Biochemist: Which surface does the binder cover on this target, an antitoxin Xre-like helix-turn-helix domain-containing protein from Pseudomonas?

The target sequence: MATLATVRPARDLSKEQGVTGLRAALNILDKWQASSEQACRILRISRSTYTRARQRDPAWSVGLDTDQLQRISMVLNIHAALRLLFDNPDNVYGFPAMANHNAFFNGRAPLEIMAQGDMISLYETYRRIDALRGAQW

The starting minibinder: QDFLNLLFRLFKKLSGDEIDELSEDDMRRIDSSYIAARDNPDVSPDDKLIAKFLYQVLKADFEERQRRKQ

This is the structural model for those sequences.
Amino acid sequence: MATLATVRPARDLSKEQGVTGLRAALNILDKWQASSEQACRILRISRSTYTRARQRDPAWSVGLDTDQLQRISMVLNIHAALRLLFDNPDNVYGFPAMANHNAFFNGRAPLEIMAQGDMISLYETYRRIDALRGAQW
Amino acid sequence: QDFLNLLFRLFKKLSGDEIDELSEDDMRRIDSSYIAARDNPDVSPDDKLIAKFLYQVLKADFEERQRRKQ
Repeated sequence: MATLATVRPARDLSKEQGVTGLRAALNILDKWQASSEQACRILRISRSTYTRARQRDPAWSVGLDTDQLQRISMVLNIHAALRLLFDNPDNVYGFPAMANHNAFFNGRAPLEIMAQGDMISLYETYRRIDALRGAQW
Repeated sequence: QDFLNLLFRLFKKLSGDEIDELSEDDMRRIDSSYIAARDNPDVSPDDKLIAKFLYQVLKADFEERQRRKQ
């Protein structure tokens, strides 16, 4: 789990490249209606980093560790899976906030499970959403 | 948007255990797709940011692999 191949080939990303990914992931999380607390738990970033990233100052940068980059990549992969599942943007962005009665989600929104803060919760949410392309349609 | 889906598809290949090397043709398509997204006023700022990040990761991977071969 800890060394998903998502960032393995490009582990030496510059601080600028990492911030680009962070801002992309935060924009996705905003459209999922994640609270600031939820976003920070999902990405394992401080409130200060959250606030500074959202100010979009082109001179600001931050170093992100491998775990944070994997979490950013997981948010992007979940978004990509949702784009394949749904044609309607309202469903692409709305699905994570909606209560889901499939056994894994058990009446909770996928976003609630992601926001538990551990990587296993985030990864399992990705796996279940990615699997919907073949199993539930 | 076909260009973003291409970038996501190739990004997923790098993130999985079934890692295929990006060919020079792949990289030319990635370059063209990114430039088209960057310069297209109908592409949302959020989608441009996603494209920029995916492009940076894919290009860094391609260049790193080229260095190891040479």

Structural biologist: Binder helix 3 lies along the target's helical stretch from Q17 to K31. Helix 1 covers target S73 to R83 and reaches the N-terminal loop. All structures and outcomes here are computed, with nothing measured in a lab.

Biochemist: What happens when the binder takes L14→F, S15→N and F53→H?

Structural biologist: That mutant ranks far lower than the start. In the target's loop, F14 loses P9 and N15 only grazes T6. H53 stays against target T20, G21 and L76, hydrogen-bonding to the G21 backbone, but its polar ring may suit this largely nonpolar spot poorly. No single substitution can be blamed.

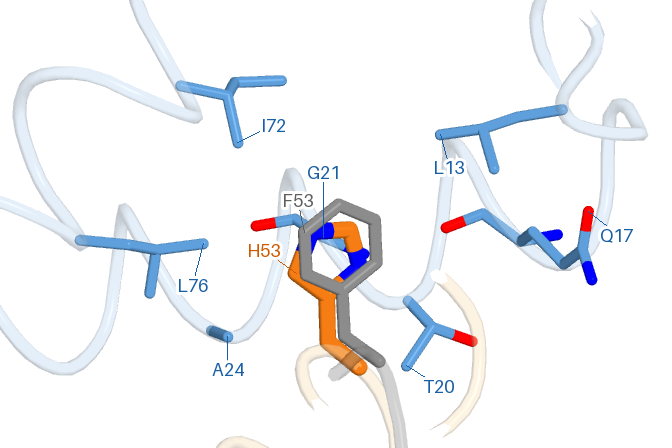
F53→H near target T20, G21 and L76, with the old side chain gray, the new one orange and target residues blue. In every panel, a dashed line is a polar contact in that particular model; only those that persist from model to model count as bonds in the text.

Biochemist: And S15→A alone?

Structural biologist: It is predicted to bind more weakly. Serine rests against target T6, whereas alanine has no lasting contact, and binder F11 loses target N77. The small hydroxyl probably helps seat helix 1.

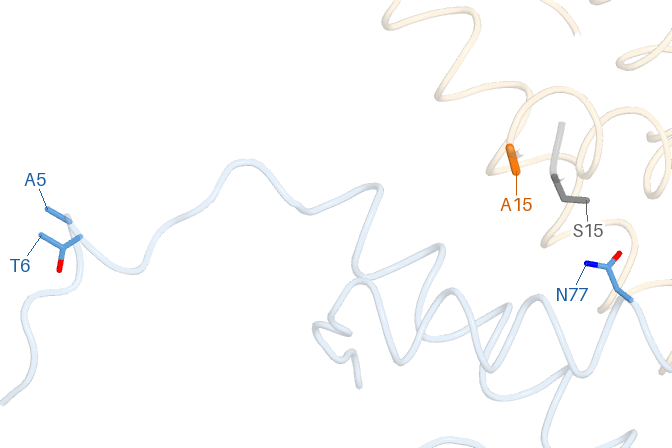
S15→A beside target A5, T6 and N77.

Biochemist: What about D61→A in helix 3?

Structural biologist: The calculation disfavors it. Neither side chain touches the target consistently, so the contacts leave this unexplained.

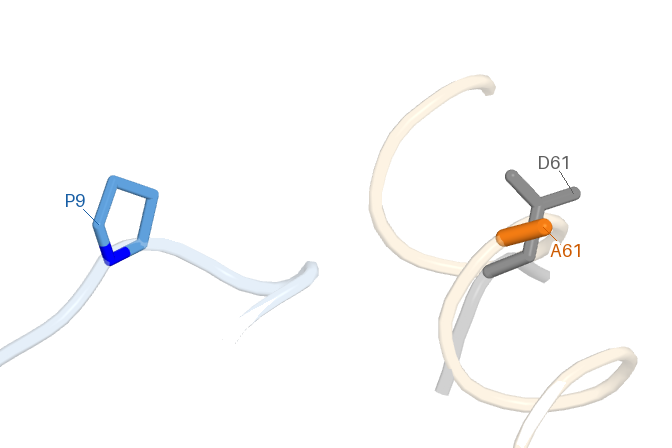
D61→A with target P9.

Biochemist: Suppose helix 1 takes N5→D, L10→Y and S15→I.

Structural biologist: Together they are predicted to impair binding. D5 gains a salt bridge to target R83, but binder F8 loses that arginine. I15 trades target T6 for V7, and position 10 stays off the interface. Losing the serine may again contribute.

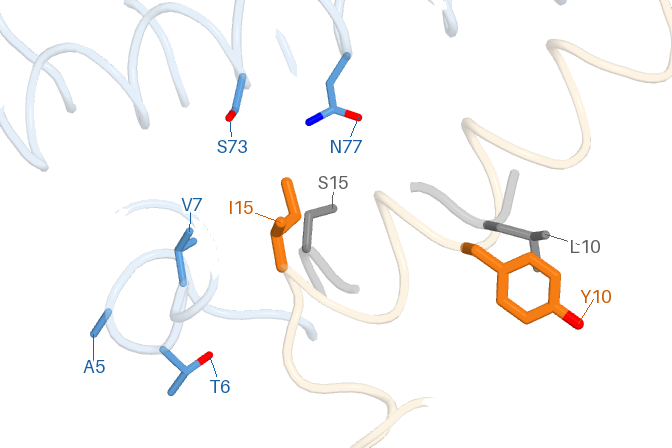
S15→I and L10→Y with target T6, V7 and N77.

Biochemist: How does F8→E fare?

Structural biologist: It is predicted to bind more tightly and becomes the best design so far. Phenylalanine lies against target L76, H79, A80 and R83. Glutamate keeps A80 and forms a salt bridge with R83, suggesting that a polar group suits this charged neighbor. Binder L54 also reaches target L76, while binder L14 and D61 engage target R8.

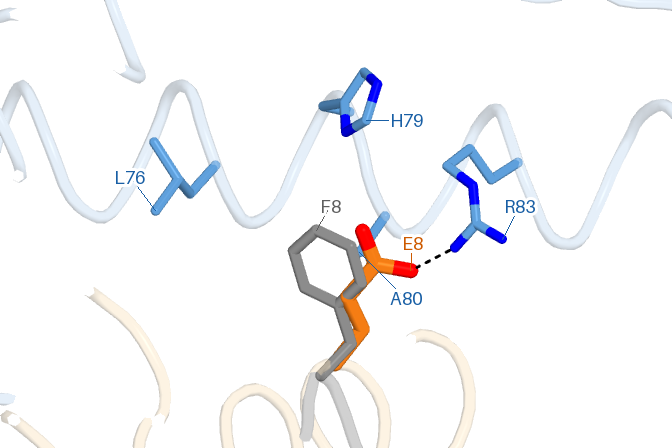
F8→E among target L76, H79, A80 and R83.

Biochemist: On that background, what do Q1→N, M27→Q and R65→E do?

Structural biologist: The mutant ranks far lower. E65 removes a like-charge pairing with target R8 but finds no partner, N1 only brushes the target, and position 27 stays clear. The binder shifts, and its E8 leaves target A80 for Y126. Which substitution moves it is unclear.

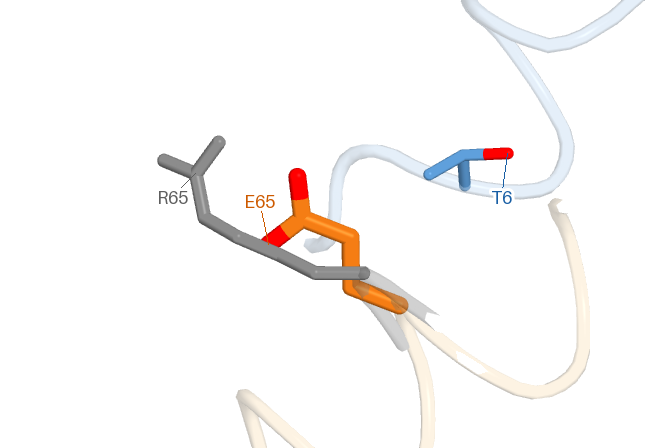
R65→E near target T6, with the old binder laid onto the new pose.

Biochemist: And F3→H in helix 1?

Structural biologist: The calculation favors it, making this the best design so far. Neither ring has a steady target contact, so any effect is presumably indirect. Binder F11 gains target V7, while binder L14 and D17 let go of target R8.

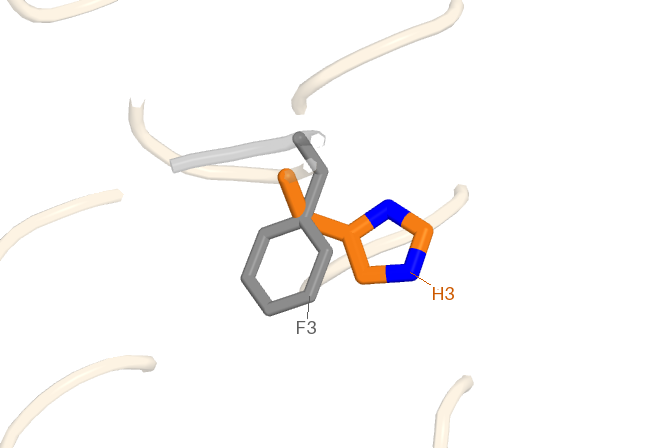
F3→H, with no target residue close enough to draw.

Biochemist: What does L49→E do in helix 3?

Structural biologist: It is predicted to impair binding. Leucine covers target T20, R23 and A24. Glutamate loses T20, though it adds a hydrogen bond to target N27 and a salt bridge to target R56. Those gains may not repay the cost of putting a charge where a nonpolar side chain fits.

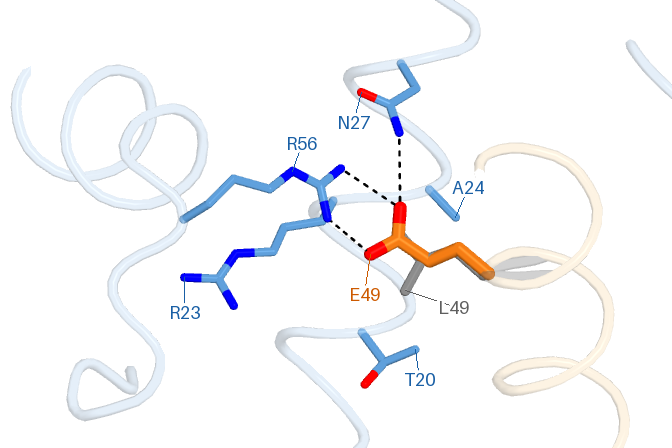
L49→E among target T20, R23, A24, N27 and R56.

Biochemist: How about F11→H, G16→T and V43→I?

Structural biologist: This mutant ranks higher, and all three carry forward in the best design so far. Phenylalanine leans on target V7, S73 and N77; histidine hydrogen-bonds to the latter two, plausibly a better match for polar side chains. T16 only skims the target, and I43 stays clear. Binder S15 now hydrogen-bonds to target N77, and binder K12 moves from target D130 and R133 to N77 and Y126. The credit cannot be divided.

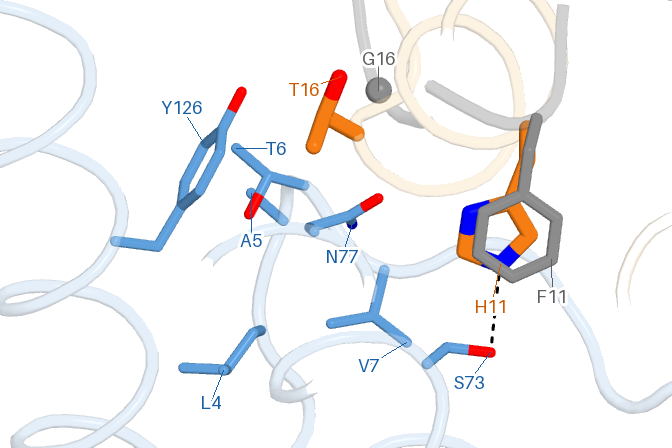
F11→H and G16→T near target T6, S73, N77 and Y126.

Biochemist: What comes of Q1→D, D17→E and L49→V?

Structural biologist: Predicted binding is about unchanged, so none is kept. E17 loses aspartate's salt bridge to target R8, V49 retains only target A24, and position 1 still grazes target R83. A new hydrogen bond from binder N5 to that arginine may compensate.

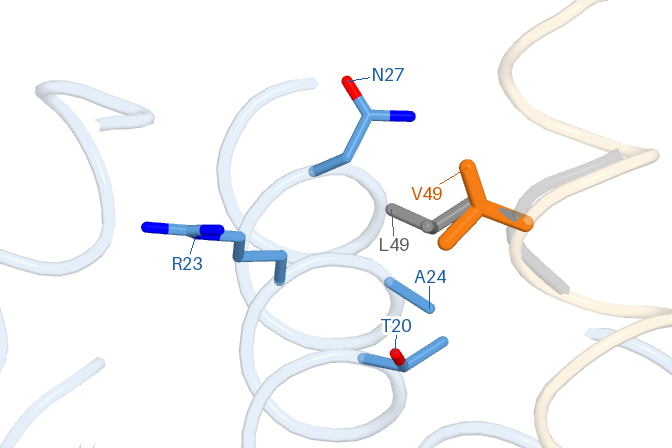
L49→V beside target T20, R23 and A24.

Biochemist: And Q1→K, L14→F and S15→D?

Structural biologist: They are strongly disfavored by the calculation. K1 hardly touches target R83, and D15 keeps the hydrogen bond to target N77. However, F14 loses leucine's contact with target R8, as does the backbone of binder D20. The ring may fit poorly against this loop, though it never appears alone.

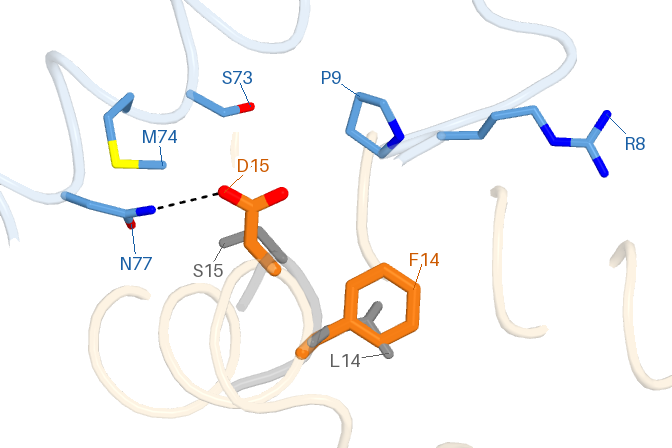
S15→D and L14→F near target R8, P9 and N77.

Biochemist: What about Q1→W, D20→Y and I50→Y?

Structural biologist: The mutant is predicted to bind much more weakly. W1 makes no steady contact, and Y20 preserves the backbone bond to target R8. Y50 extends beyond target I28 to L76 and H79, hydrogen-bonding to the latter. Its bulk may displace helix 1, since binder H11 loses its bond to target S73, and binder K12 leaves target N77 and Y126.

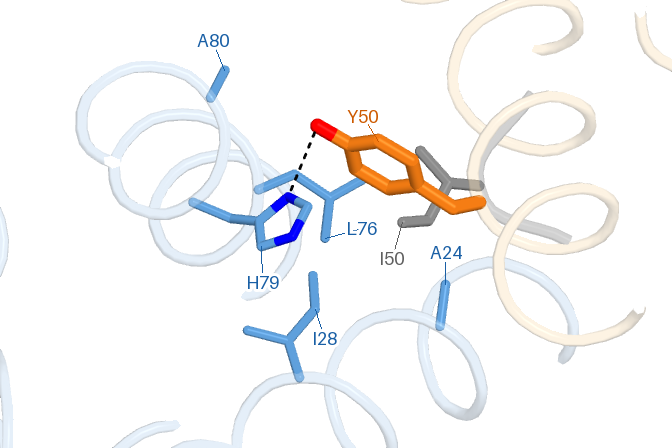
I50→Y among target I28, L76 and H79.

Biochemist: How do H11→N, L49→I and F53→Q fare?

Structural biologist: They rank far lower, and the binder cannot be placed reliably. All three alter interface positions, including F53, which in the best design so far nestles among target L13, T20, G21, I72 and L76. Losing that ring is a plausible cause, though not isolated here.

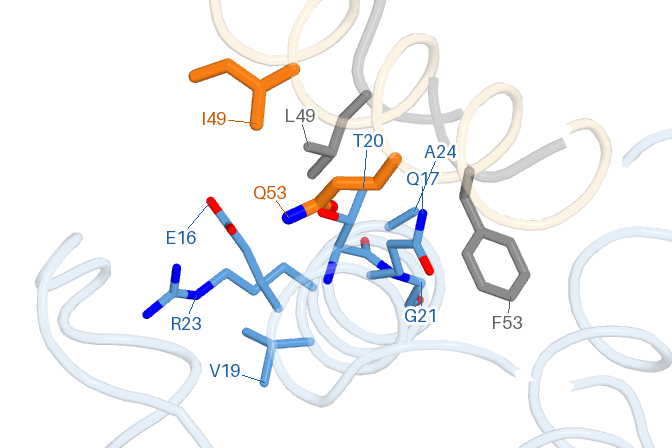
F53→Q and L49→I near target T20, G21 and A24, with the mutant laid onto the earlier pose.

Biochemist: And the binder's L4→A?

Structural biologist: It is predicted to impair binding severely. Leucine only brushes target R83, yet with alanine, which grazes target N77 and L84, the binder repositions and its E8 loses target A80 and R83. A large side chain here may hold helix 1 in place.

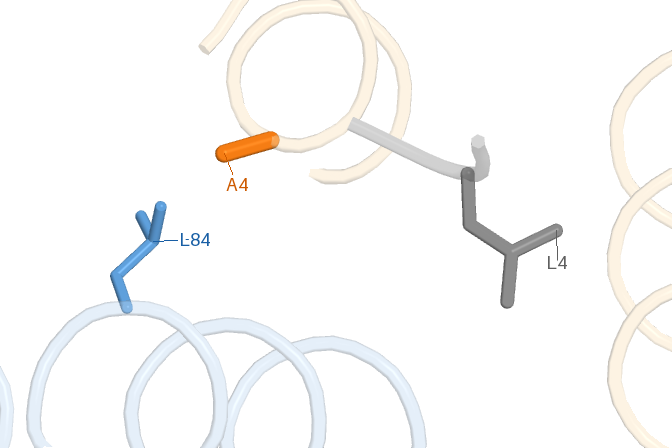
Binder L4→A near target L84, with the old binder laid onto the new pose.

Biochemist: What do E8→Q, D17→H and Q56→D do?

Structural biologist: The ranking holds about level, so they are not adopted. Q8 keeps target A80 without the R83 salt bridge, which binder D47 now supplies. H17 swaps a salt bridge to target R8 for packing against T6 and R8, and D56 stays on target Q17. Position 8 apparently need not be charged in this setting.

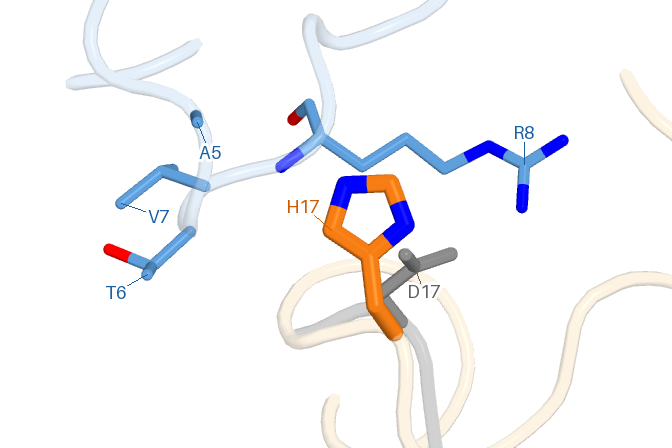
D17→H beside target T6 and R8.

Biochemist: How about L4→F, K12→R and Q56→N?

Structural biologist: Predicted binding hardly changes, and the best design so far stands. F4 grazes target R83 as leucine does, consistent with bulk being useful there. R12 keeps target Y126 but loses N77 and approaches the like-charged R133. N56 still meets target Q17.

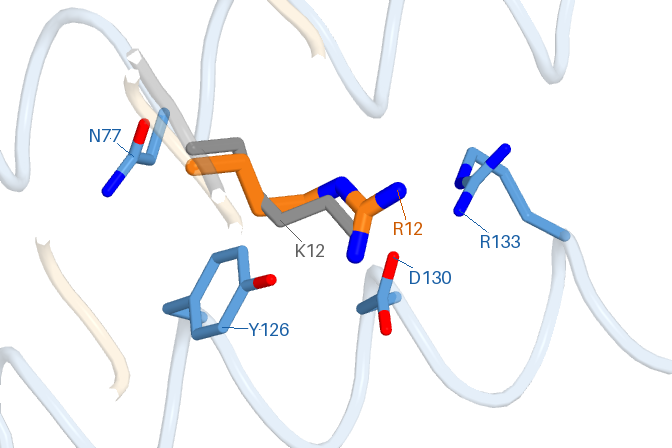
K12→R near target N77, Y126 and R133.

Biochemist: And F53→L alone?

Structural biologist: The calculation disfavors it heavily, and no dependable binding pose emerges. Leucine is also nonpolar, so phenylalanine's size and flat shape probably matter for spanning target T20, G21, I72 and L76. With no side chain, G21 leaves room for a ring.

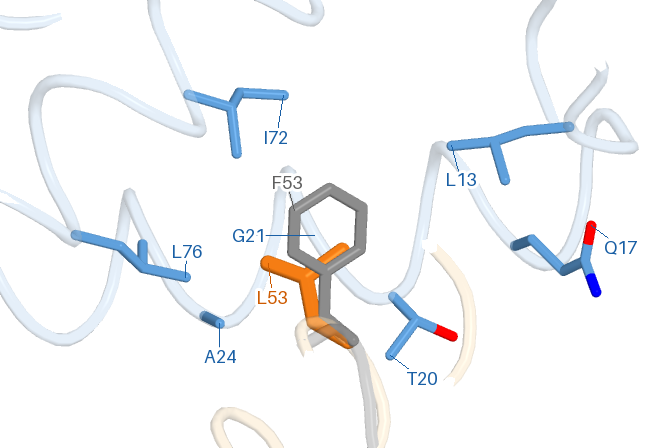
F53→L among target L13, T20, G21, I72 and L76, with the mutant laid onto the earlier pose.

Biochemist: Which design is best overall?

Structural biologist: The one with F3→H, F8→E, F11→H, G16→T and V43→I. It ranks far higher than the start, with a confidently predicted interface.

Its sequence: QDHLNLLERLHKKLSTDEIDELSEDDMRRIDSSYIAARDNPDISPDDKLIAKFLYQVLKADFEERQRRKQ

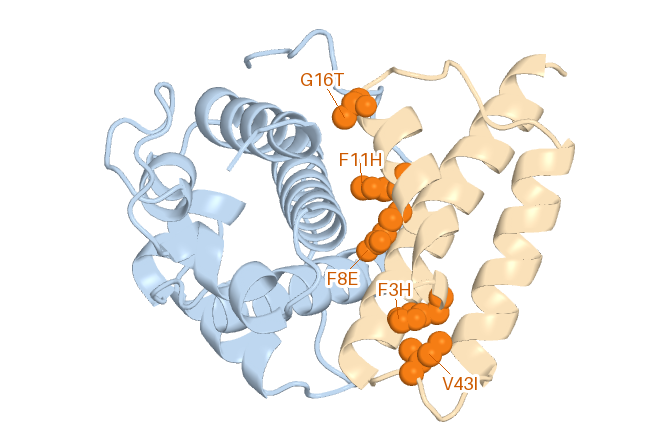
The final complex, with the target pale blue, the binder pale orange and side chains differing from the start as orange spheres.

Biochemist: So what does this target want from a binder?

Structural biologist: On helix 3, the predictions favor phenylalanine at 53 between the target's helices, flanked by nonpolar L49 and I50. Binder D46 meets target N27 and K31, though no mutant probes it. On helix 1, they favor polar partners: glutamate at 8 beside target R83, and histidine at 11 with serine at 15 for target S73 and N77. Binder L14, D17 and D20 hold the target's loop at R8.

They argue against leucine at 53, glutamate at 49, and alanine at 4, 15 or 61. Larger rings at 14 or 50 and polar replacements at 53 are also suspect, though these appear only in combinations.